Substitutions in a nanobody designed against an acyl carrier protein

Target, acyl carrier protein from Aurantimonadaceae: MLTSAVDAASAEARAVVGPKVRAAIADILGVAKFEVTDGASLTNDLGADSLDLVEIAIELEGQFDVVLDDETVERAASVKDFVDAVMTCLARRAS

Starting nanobody (numbered sequentially, like the target): DVQLQASGGGSVQAGGSLRLSCVASQNNVNLNNAGWYRQVPGSQRERVALIRNDRTYYAGSVEGRFTISRDNAKNSIYLQMNNLKPEDSAVYYCRAYVGRWYWGQGTQVTVSS

A model of the two together, with the target as the first chain:
Amino acid sequence: MLTSAVDAASAEARAVVGPKVRAAIADILGVAKFEVTDGASLTNDLGADSLDLVEIAIELEGQFDVVLDDETVERAASVKDFVDAVMTCLARRAS
Amino acid sequence: DVQLQASGGGSVQAGGSLRLSCVASQNNVNLNNAGWYRQVPGSQRERVALIRNDRTYYAGSVEGRFTISRDNAKNSIYLQMNNLKPEDSAVYYCRAYVGRWYWGQGTQVTVSS
């Protein structure tokens, strides 16, 4: 069952946020943009260490004017985790 | 533009210590997000230590030996390097995020056995 305009609005917002997050990750890690898919593992697929994850978080906080909590950043496993984290912060600010 | 001045490098024997300093040389800047990096000729620059707000993060190869710190009153960040090893020899760079990341000039650290 497909849901309503709320799902469409969320998909539209993610369509803007996702590419920006993936581009930031590609730039910081020095990998090709096509390698940075939502399902990609930050450490195993893209070679990120804990310092890389923090640098990504700093960049995203600046781009989106959000604050990512430290536990979320430290536990991020995939590119999707950063996209989701930004989306969550943006949704909370709007409410 | 922000300008960052790194200093404190030098030559030491293995097991020795050095303290690097990085000072903003123009206007006051927010150094809540800053770090130290190093580069050996022919290799990519690697991340050594970062401060993010009130938390610090370290590369595994230096954890327990290096300490990053900040003095906002002096617009400075520091890297205390203890128990230095020959593999720590590199040019060290500081970096700070102020709307974007800015690089400081490098300072050479040479550790001899």
């Amino acid at each position: 069952m497909l849901t309503s305009a709320v799902d469409a609005a969320s998909a539209e917002a993610r369509a803007v946020v996702g590419p920006k997050v993936r581009a930031a990750i590609a730039d910081i890690l020095g990998v090709a943009k096509f390698e940075v898919t939502d399902g990609a593992s930050l450490t195993n697929d893209l070679g990120a260490d804990s310092l890389d994850l923090v640098e990504i978080a700093i960049e995203l906080e600046g781009q989106f004017d959000v604050v990512l909590d430290d536990e979320t950043v430290e536990r991020a496993a995939s590119v999707k985790d950063f996209v989701d984290a930004v989306m969550t912060c943006l949704a909370r600010r709007a409410s | 533009d922000v300008q960052l001045q790194a200093s404190g490098g030098g030559s030491v024997q293995a097991g020795g210590s050095l303290r690097l300093s990085c000072v903003a040389s123009q206007n006051n800047v927010n150094l809540n997000n800053a770090g130290w990096y190093r580069q050996v000729p022919g290799s990519q620059r690697e991340r050594v230590a970062l401060i993010r707000n009130d938390r610090t993060y370290y590369a595994g190869s230096v954890e327990g030996r290096f300490t990053i710190s900040r003095d906002n009153a002096k617009n400075s960040i520091y890297l205390q390097m203890n128990n230095l090893k020959p593999e720590d020899s590199a040019v060290y760079y500081c970096r700070a995020y102020v709307g974007r990341w800015y690089w400081g000039q490098g300072t050479q650290v040479t550790v001899s056995s």

All structures and effects on affinity below are computed predictions, and real binding may differ.

(1) R52S and D54G, both in CDR2 of the starting nanobody, decrease predicted affinity. The original R52 forms salt bridges with target E61 and D70, hydrogen bonds to the backbone of target L68 and lies against target V54, whereas binder D54 has no stable contact. The mutant cannot be placed with confidence. Loss of the arginine is the likelier cause, although the substitutions are not separated.

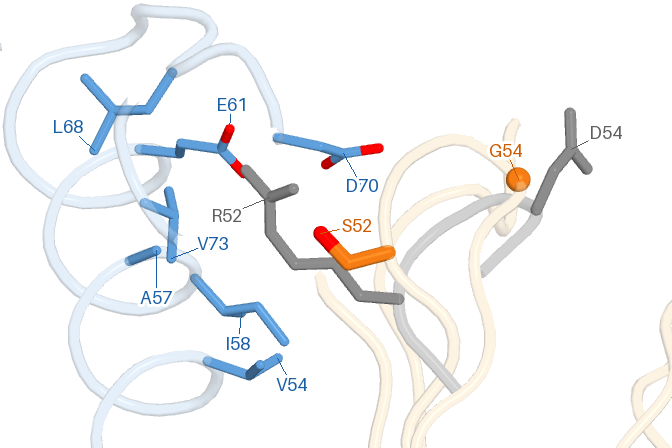
R52S and D54G near target V54, E61, L68 and D70, with old side chains in gray, new ones in orange and target residues in blue. The close-ups each come from a single predicted structure, whose polar contacts are dashed; the text follows the consensus of the predictions, so the two can differ.

(2) With N33Y in CDR1, predicted affinity increases greatly. The asparagine makes no consistent contact, but the tyrosine packs against target I58 and E61 and hydrogen bonds to E61. Its ring and hydroxyl appear to suit a helical surface where a hydrophobic residue adjoins an acidic one. This mutant becomes the parent sequence.

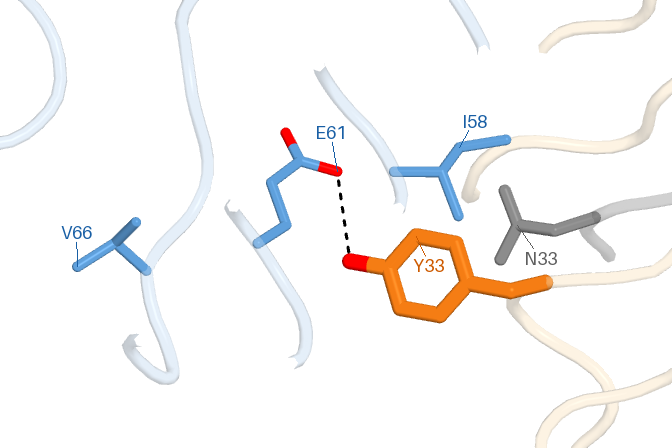
N33Y with target I58, E61 and V66.

(3) Combining Y33D with Y57N in CDR2 sharply decreases predicted affinity. In the parent sequence, Y33 engages target I58 and E61, and Y57 rests on target V54. No reliable binding mode emerges for the mutant. Two rings give way to small polar groups, and the aspartate may also be repelled by target E61.

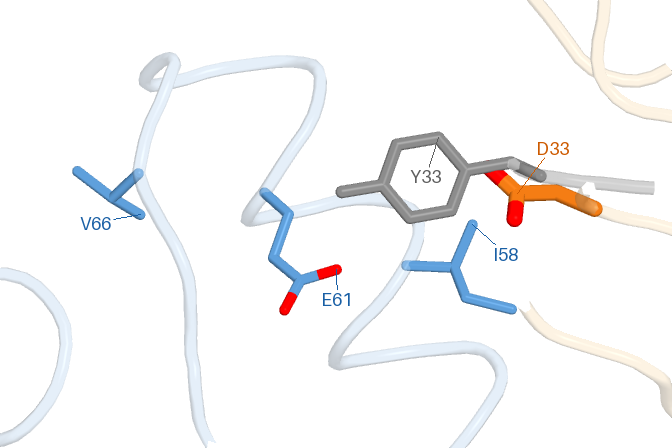
Y33D with target I58, E61 and V66.

(4) I51Y in CDR2 and W101L in CDR3 produce a large decrease in predicted affinity. Binder I51 only grazes target I58, and the tyrosine finds no lasting contact. W101 packs on target I58 and hydrogen bonds to target E59, whereas leucine, smaller and without a side-chain donor, merely brushes E59. Binder Y33 also loses its packing and hydrogen bond with target E61, so the disturbance extends beyond the substituted positions.

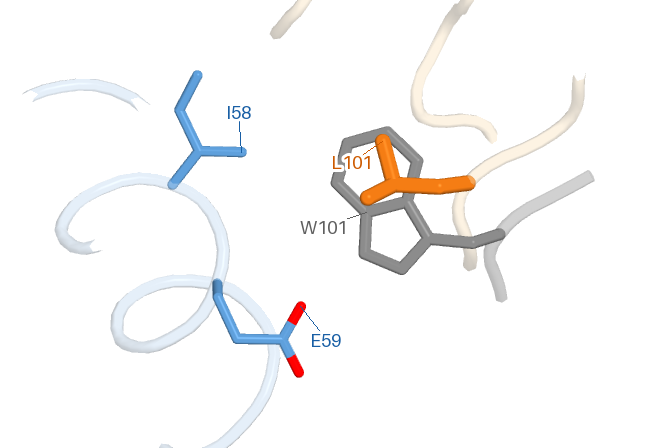
W101L with target I58 and E59.

(5) L50A in CDR2 decreases predicted affinity markedly. The leucine sits against target L51, V54 and E55, and with alanine the nanobody's placement becomes uncertain. A methyl group is probably too small to cover this largely hydrophobic patch.

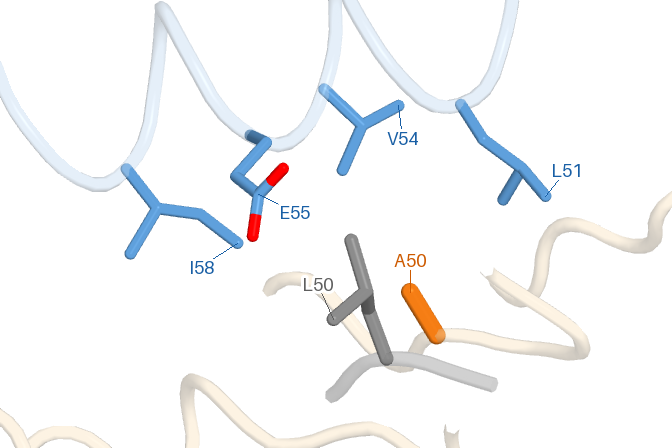
L50A with target L51, V54, E55 and I58.

(6) For Y33I together with Y58Q in CDR2, predicted affinity decreases substantially. Isoleucine keeps the packing on target I58 but loses both the packing and the hydrogen bond with target E61. Binder position 58 only skims target L51 before and after. The contacts therefore point to position 33, where hydrophobicity alone seems insufficient, though Y58Q may contribute.

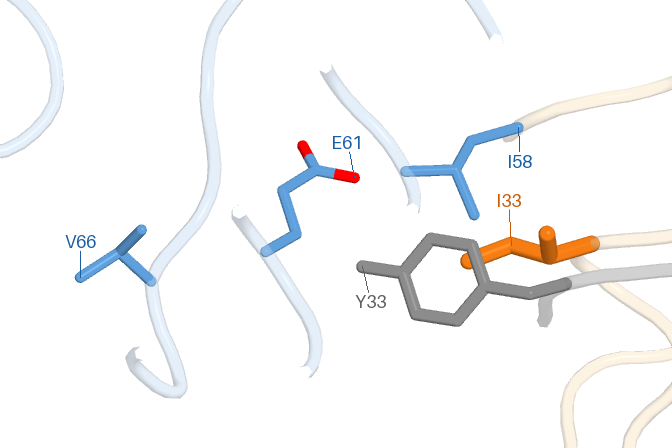
Y33I with target I58, E61 and V66.

(7) The CDR2 pair Y57Q and A59P gives a steep decrease in predicted affinity. In the parent sequence, Y57 lies on target V54 and A59 makes marginal contact with target L51. The mutant has no well-defined pose. Either removal of the ring or the backbone constraint imposed by proline could be responsible.

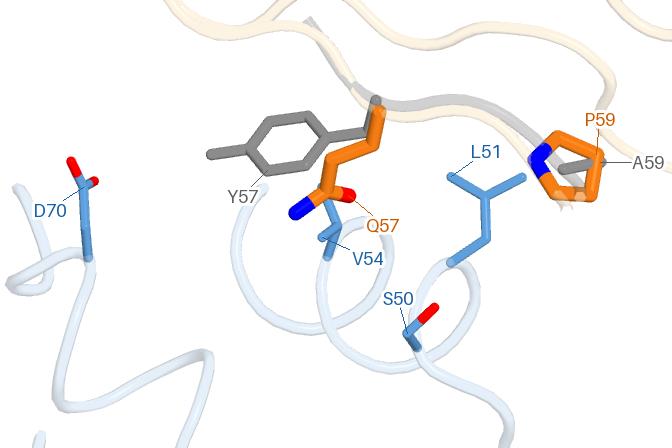
Y57Q and A59P laid onto the parent's pose, with target S50, L51, V54 and D70.

(8) Predicted affinity decreases strongly with R52P, and the nanobody docks differently. The arginine packs on target V54 and I58, pairs with target E61 and D70, and donates a hydrogen bond to the backbone of target L68. Proline, which has neither charge nor donor, retains only packing on I58. The shift suggests that the polar bonds help set the nanobody's orientation.

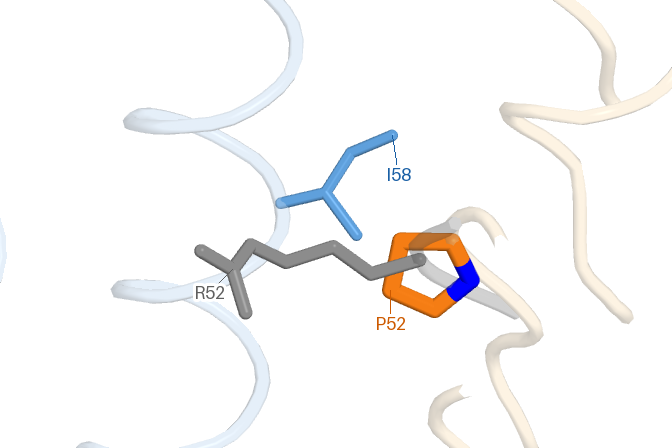
R52P with target I58, the parent binder being laid onto the mutant's pose.

(9) R52S, this time alone, causes a large decrease in predicted affinity. The complex is no longer modelled confidently, so D54G is not needed for this effect. Serine can form hydrogen bonds, but it is neutral and presumably too short to connect target E61, D70 and the L68 backbone as arginine does.

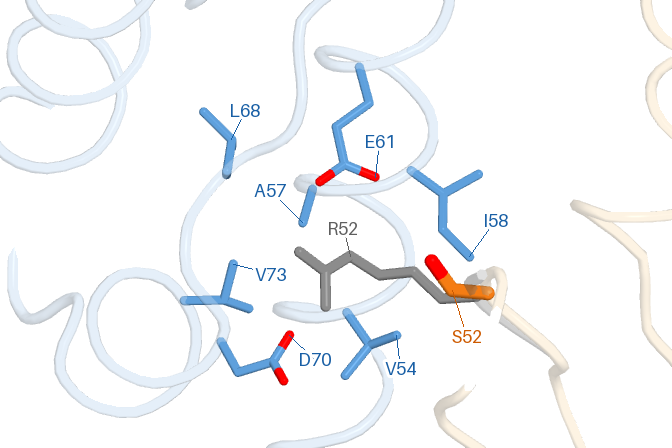
R52S laid onto the parent's pose, with target V54, I58, E61, L68 and D70.

(10) N53Y and Y58A, both in CDR2, increase predicted affinity. N53 has only glancing contact with target E61 and V67, while the tyrosine packs on V67, a loop residue. Binder position 58 stays peripheral, with alanine grazing target S50 and L51. Nearby, binder R52 gains packing on target V73, and binder Y57 now packs against and hydrogen bonds to target E74. CDR2 seems to settle more closely, though neither substitution can be credited alone. Both enter the parent sequence.

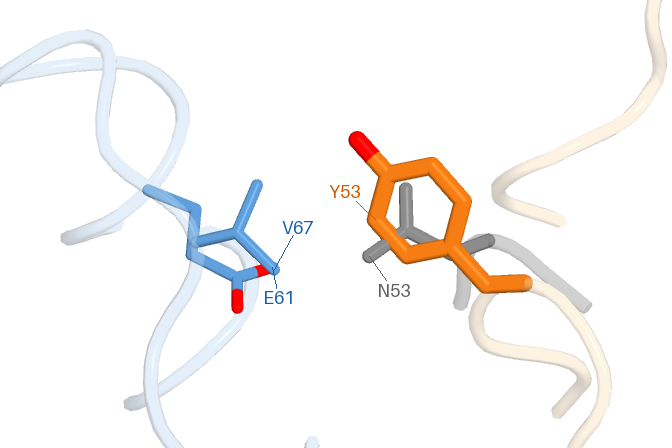
N53Y with target E61 and V67.

(11) L50E greatly decreases predicted affinity. The leucine's packing on target L51 and V54 is lost, and the nanobody adopts another pose in which the glutamate lies close to the like charge of target E61. A carboxylate is probably ill suited to a hydrophobic patch surrounded by acids.

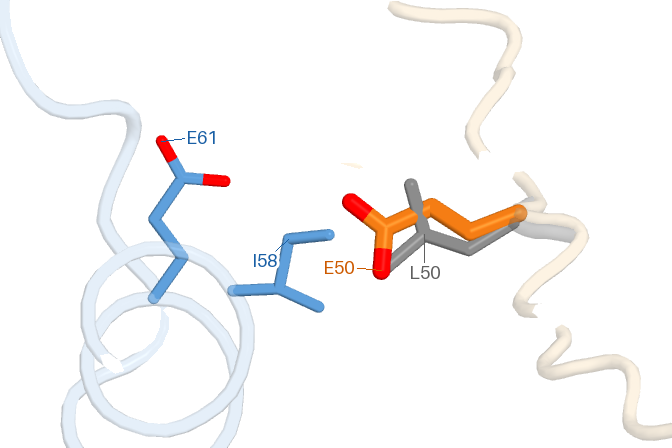
L50E with target I58 and E61, the parent binder being laid onto the mutant's pose.

(12) A pronounced decrease in predicted affinity follows R52Y. In the current parent sequence, the arginine packs on target I58 and V73 while keeping its bonds to target E61, D70 and the L68 backbone. Tyrosine yields no dependable pose, suggesting that bulk and a hydroxyl cannot replace a positive group between two carboxylates.

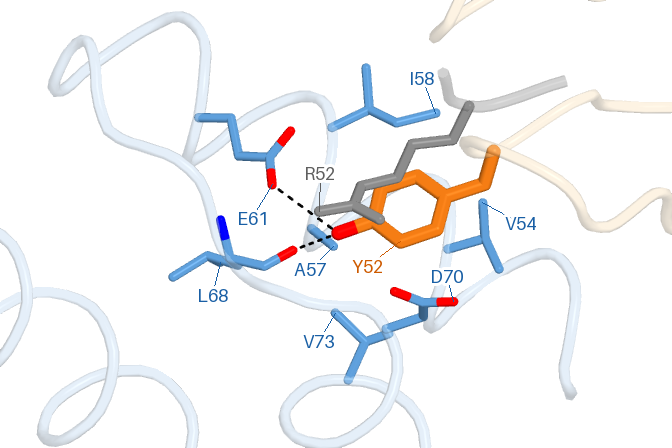
R52Y with target I58, E61, L68, D70 and V73.

(13) Y53R leaves predicted affinity essentially unchanged. Arginine packs on target V67 as tyrosine does, and forms no salt bridge despite the acids nearby. The position appears to need only a side chain long enough to lie against the valine. The parent sequence keeps Y53.

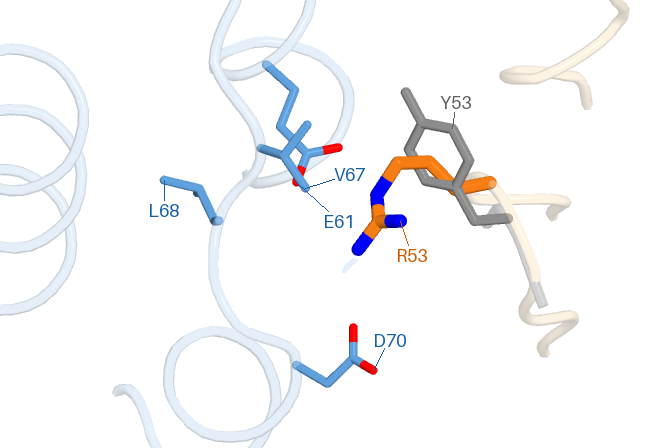
Y53R with target E61, V67, L68 and D70.

(14) With R52H, predicted affinity decreases sharply, and the mutant's position on the target is unresolved. Histidine is shorter than arginine and mostly uncharged at neutral pH. It is thus unlikely to sustain the salt bridges to target E61 and D70 while also reaching the L68 backbone.

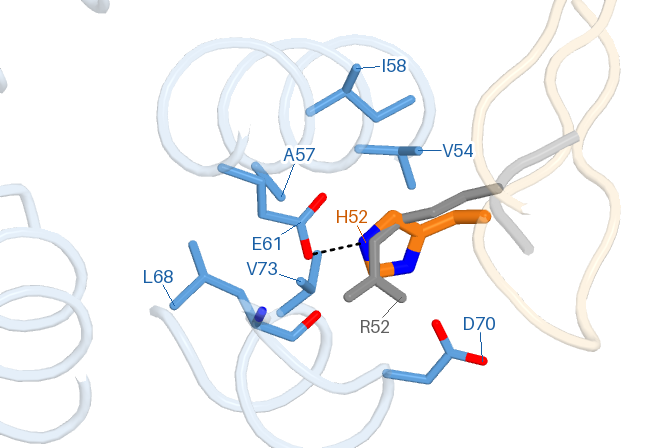
R52H with target I58, E61, L68, D70 and V73.

(15) L50I combined with R55K in CDR2 has little effect on predicted affinity. Isoleucine covers target L51 and V54 as leucine does. Lysine reproduces the arginine's packing on target D70 and its salt bridges with target D70 and E74. Each substitution preserves the chemistry of its position, which plausibly explains the tolerance. Neither is carried forward.

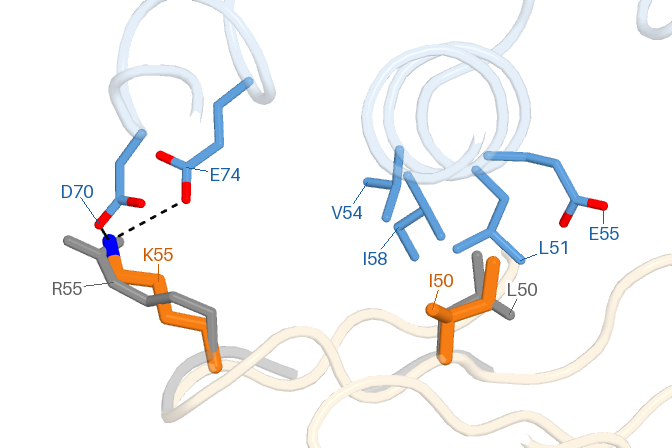
L50I and R55K with target L51, V54, D70 and E74.

(16) Y33E and I51E together decrease predicted affinity by a wide margin. Y33 had supplied packing on target I58 and a hydrogen bond to target E61, whereas binder I51 scarcely met I58. No credible complex is obtained. Both substitutions add negative charge facing an acidic surface, and I51E may also disturb the nanobody's own packing.

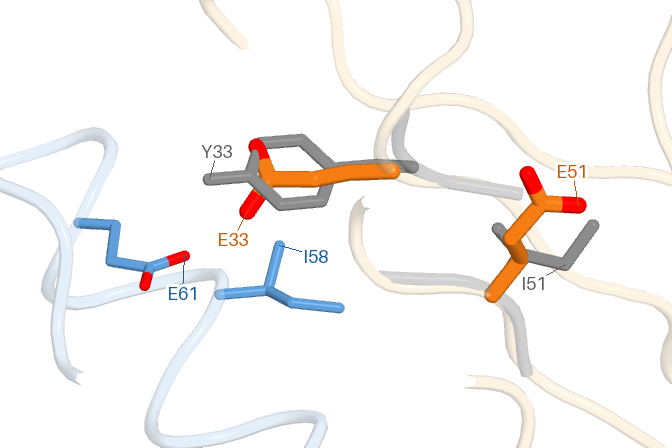
Y33E and I51E with target I58 and E61.

(17) R52N with Y57F brings a large decrease in predicted affinity and leaves the binding mode in doubt. Asparagine lacks the charge that pairs with target E61 and D70. Phenylalanine keeps the ring that packs on target V54 and E74, but not the hydroxyl that bonds to E74. Since every single substitution of R52 is already damaging, this mutant says little about Y57F itself.

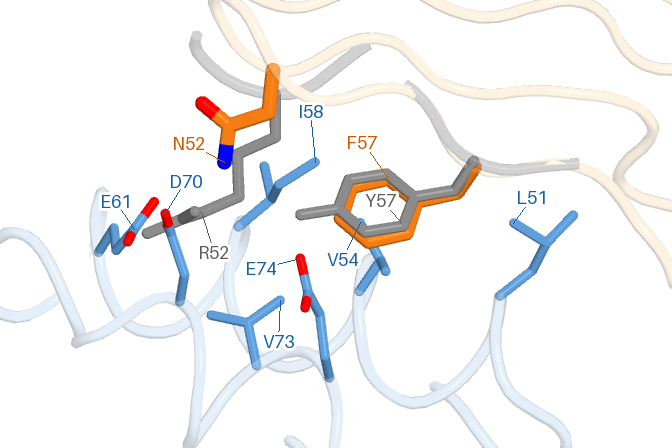
R52N and Y57F laid onto the parent's pose, with target V54, E61, D70 and E74.

(18) Predicted affinity stays about level with L50M. Methionine maintains the packing on target L51 and V54 and extends to target E55, without evident benefit. Taken with the alanine, glutamate and isoleucine mutants, this suggests that a sizeable nonpolar side chain matters more than its exact shape. L50 is retained.

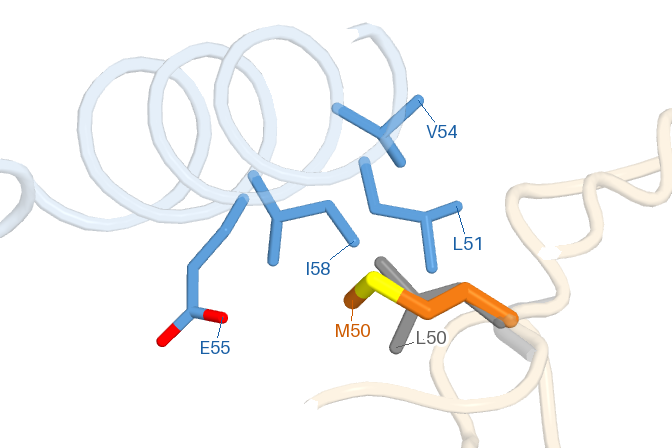
L50M with target L51, V54, E55 and I58.

(19) R95S and V98I, both in CDR3, increase predicted affinity. Serine gives up the arginine's salt bridge with target E55 and makes no persistent contact, and position 98 has none before or after. Elsewhere, binder Y97 gains packing on target I58, while framework R47 loses packing on target D52. The substituted residues' own contacts do not explain the gain, which may come from a rearrangement of CDR3. Both substitutions are kept.

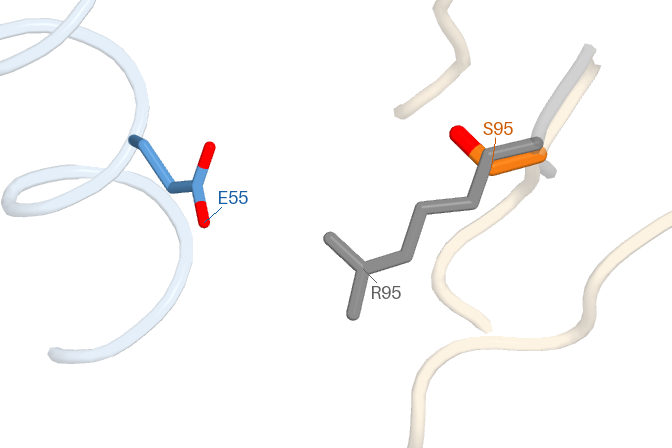
R95S with target E55.

The best design overall is mutant 19, which carries N33Y, N53Y, Y58A, R95S and V98I. Its interface is modelled with confidence, and its predicted affinity is far above that of the starting nanobody.

Final sequence: DVQLQASGGGSVQAGGSLRLSCVASQNNVNLNYAGWYRQVPGSQRERVALIRYDRTYAAGSVEGRFTISRDNAKNSIYLQMNNLKPEDSAVYYCSAYIGRWYWGQGTQVTVSS

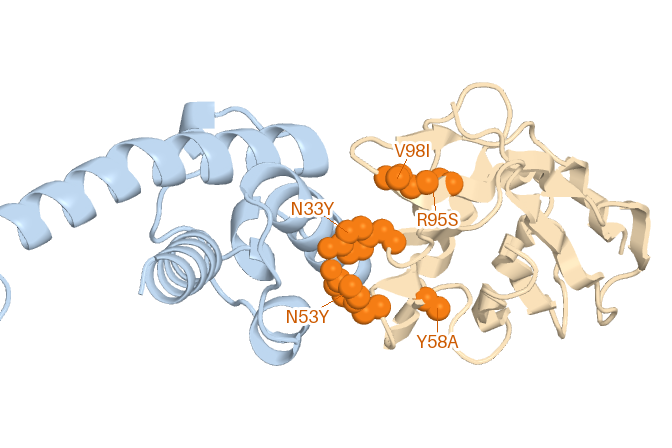
The final complex, with the target in pale blue, the binder in pale orange and side chains that differ from the start as orange spheres.

The predictions favor a binder that covers the target's hydrophobic L51, V54 and I58 while meeting the surrounding acids with positive charges and hydrogen bond donors. Arginine at binder position 52 is central, linking target E61, D70 and the L68 backbone, and no replacement tried is tolerated. Position 33 does best with tyrosine, which serves both target I58 and E61. Position 50 needs a sizeable nonpolar residue, such as leucine, isoleucine or methionine, over target L51 and V54. Position 53 accepts tyrosine or arginine against target V67, and position 55 accepts arginine or lysine beside target D70 and E74.

Binder Y57 on target V54 and E74, and binder Y97 and W101 on target I58, add aromatic packing, although none is tested in isolation. Framework Y37 and R47, never varied, engage target E55, with R47 also pairing with target D52. The salt bridge from binder R95 is dispensable, at least alongside V98I. The predictions argue against adding acidic residues to the binding face, shrinking the side chains over the hydrophobic patch, or removing the groups that bond to target E61.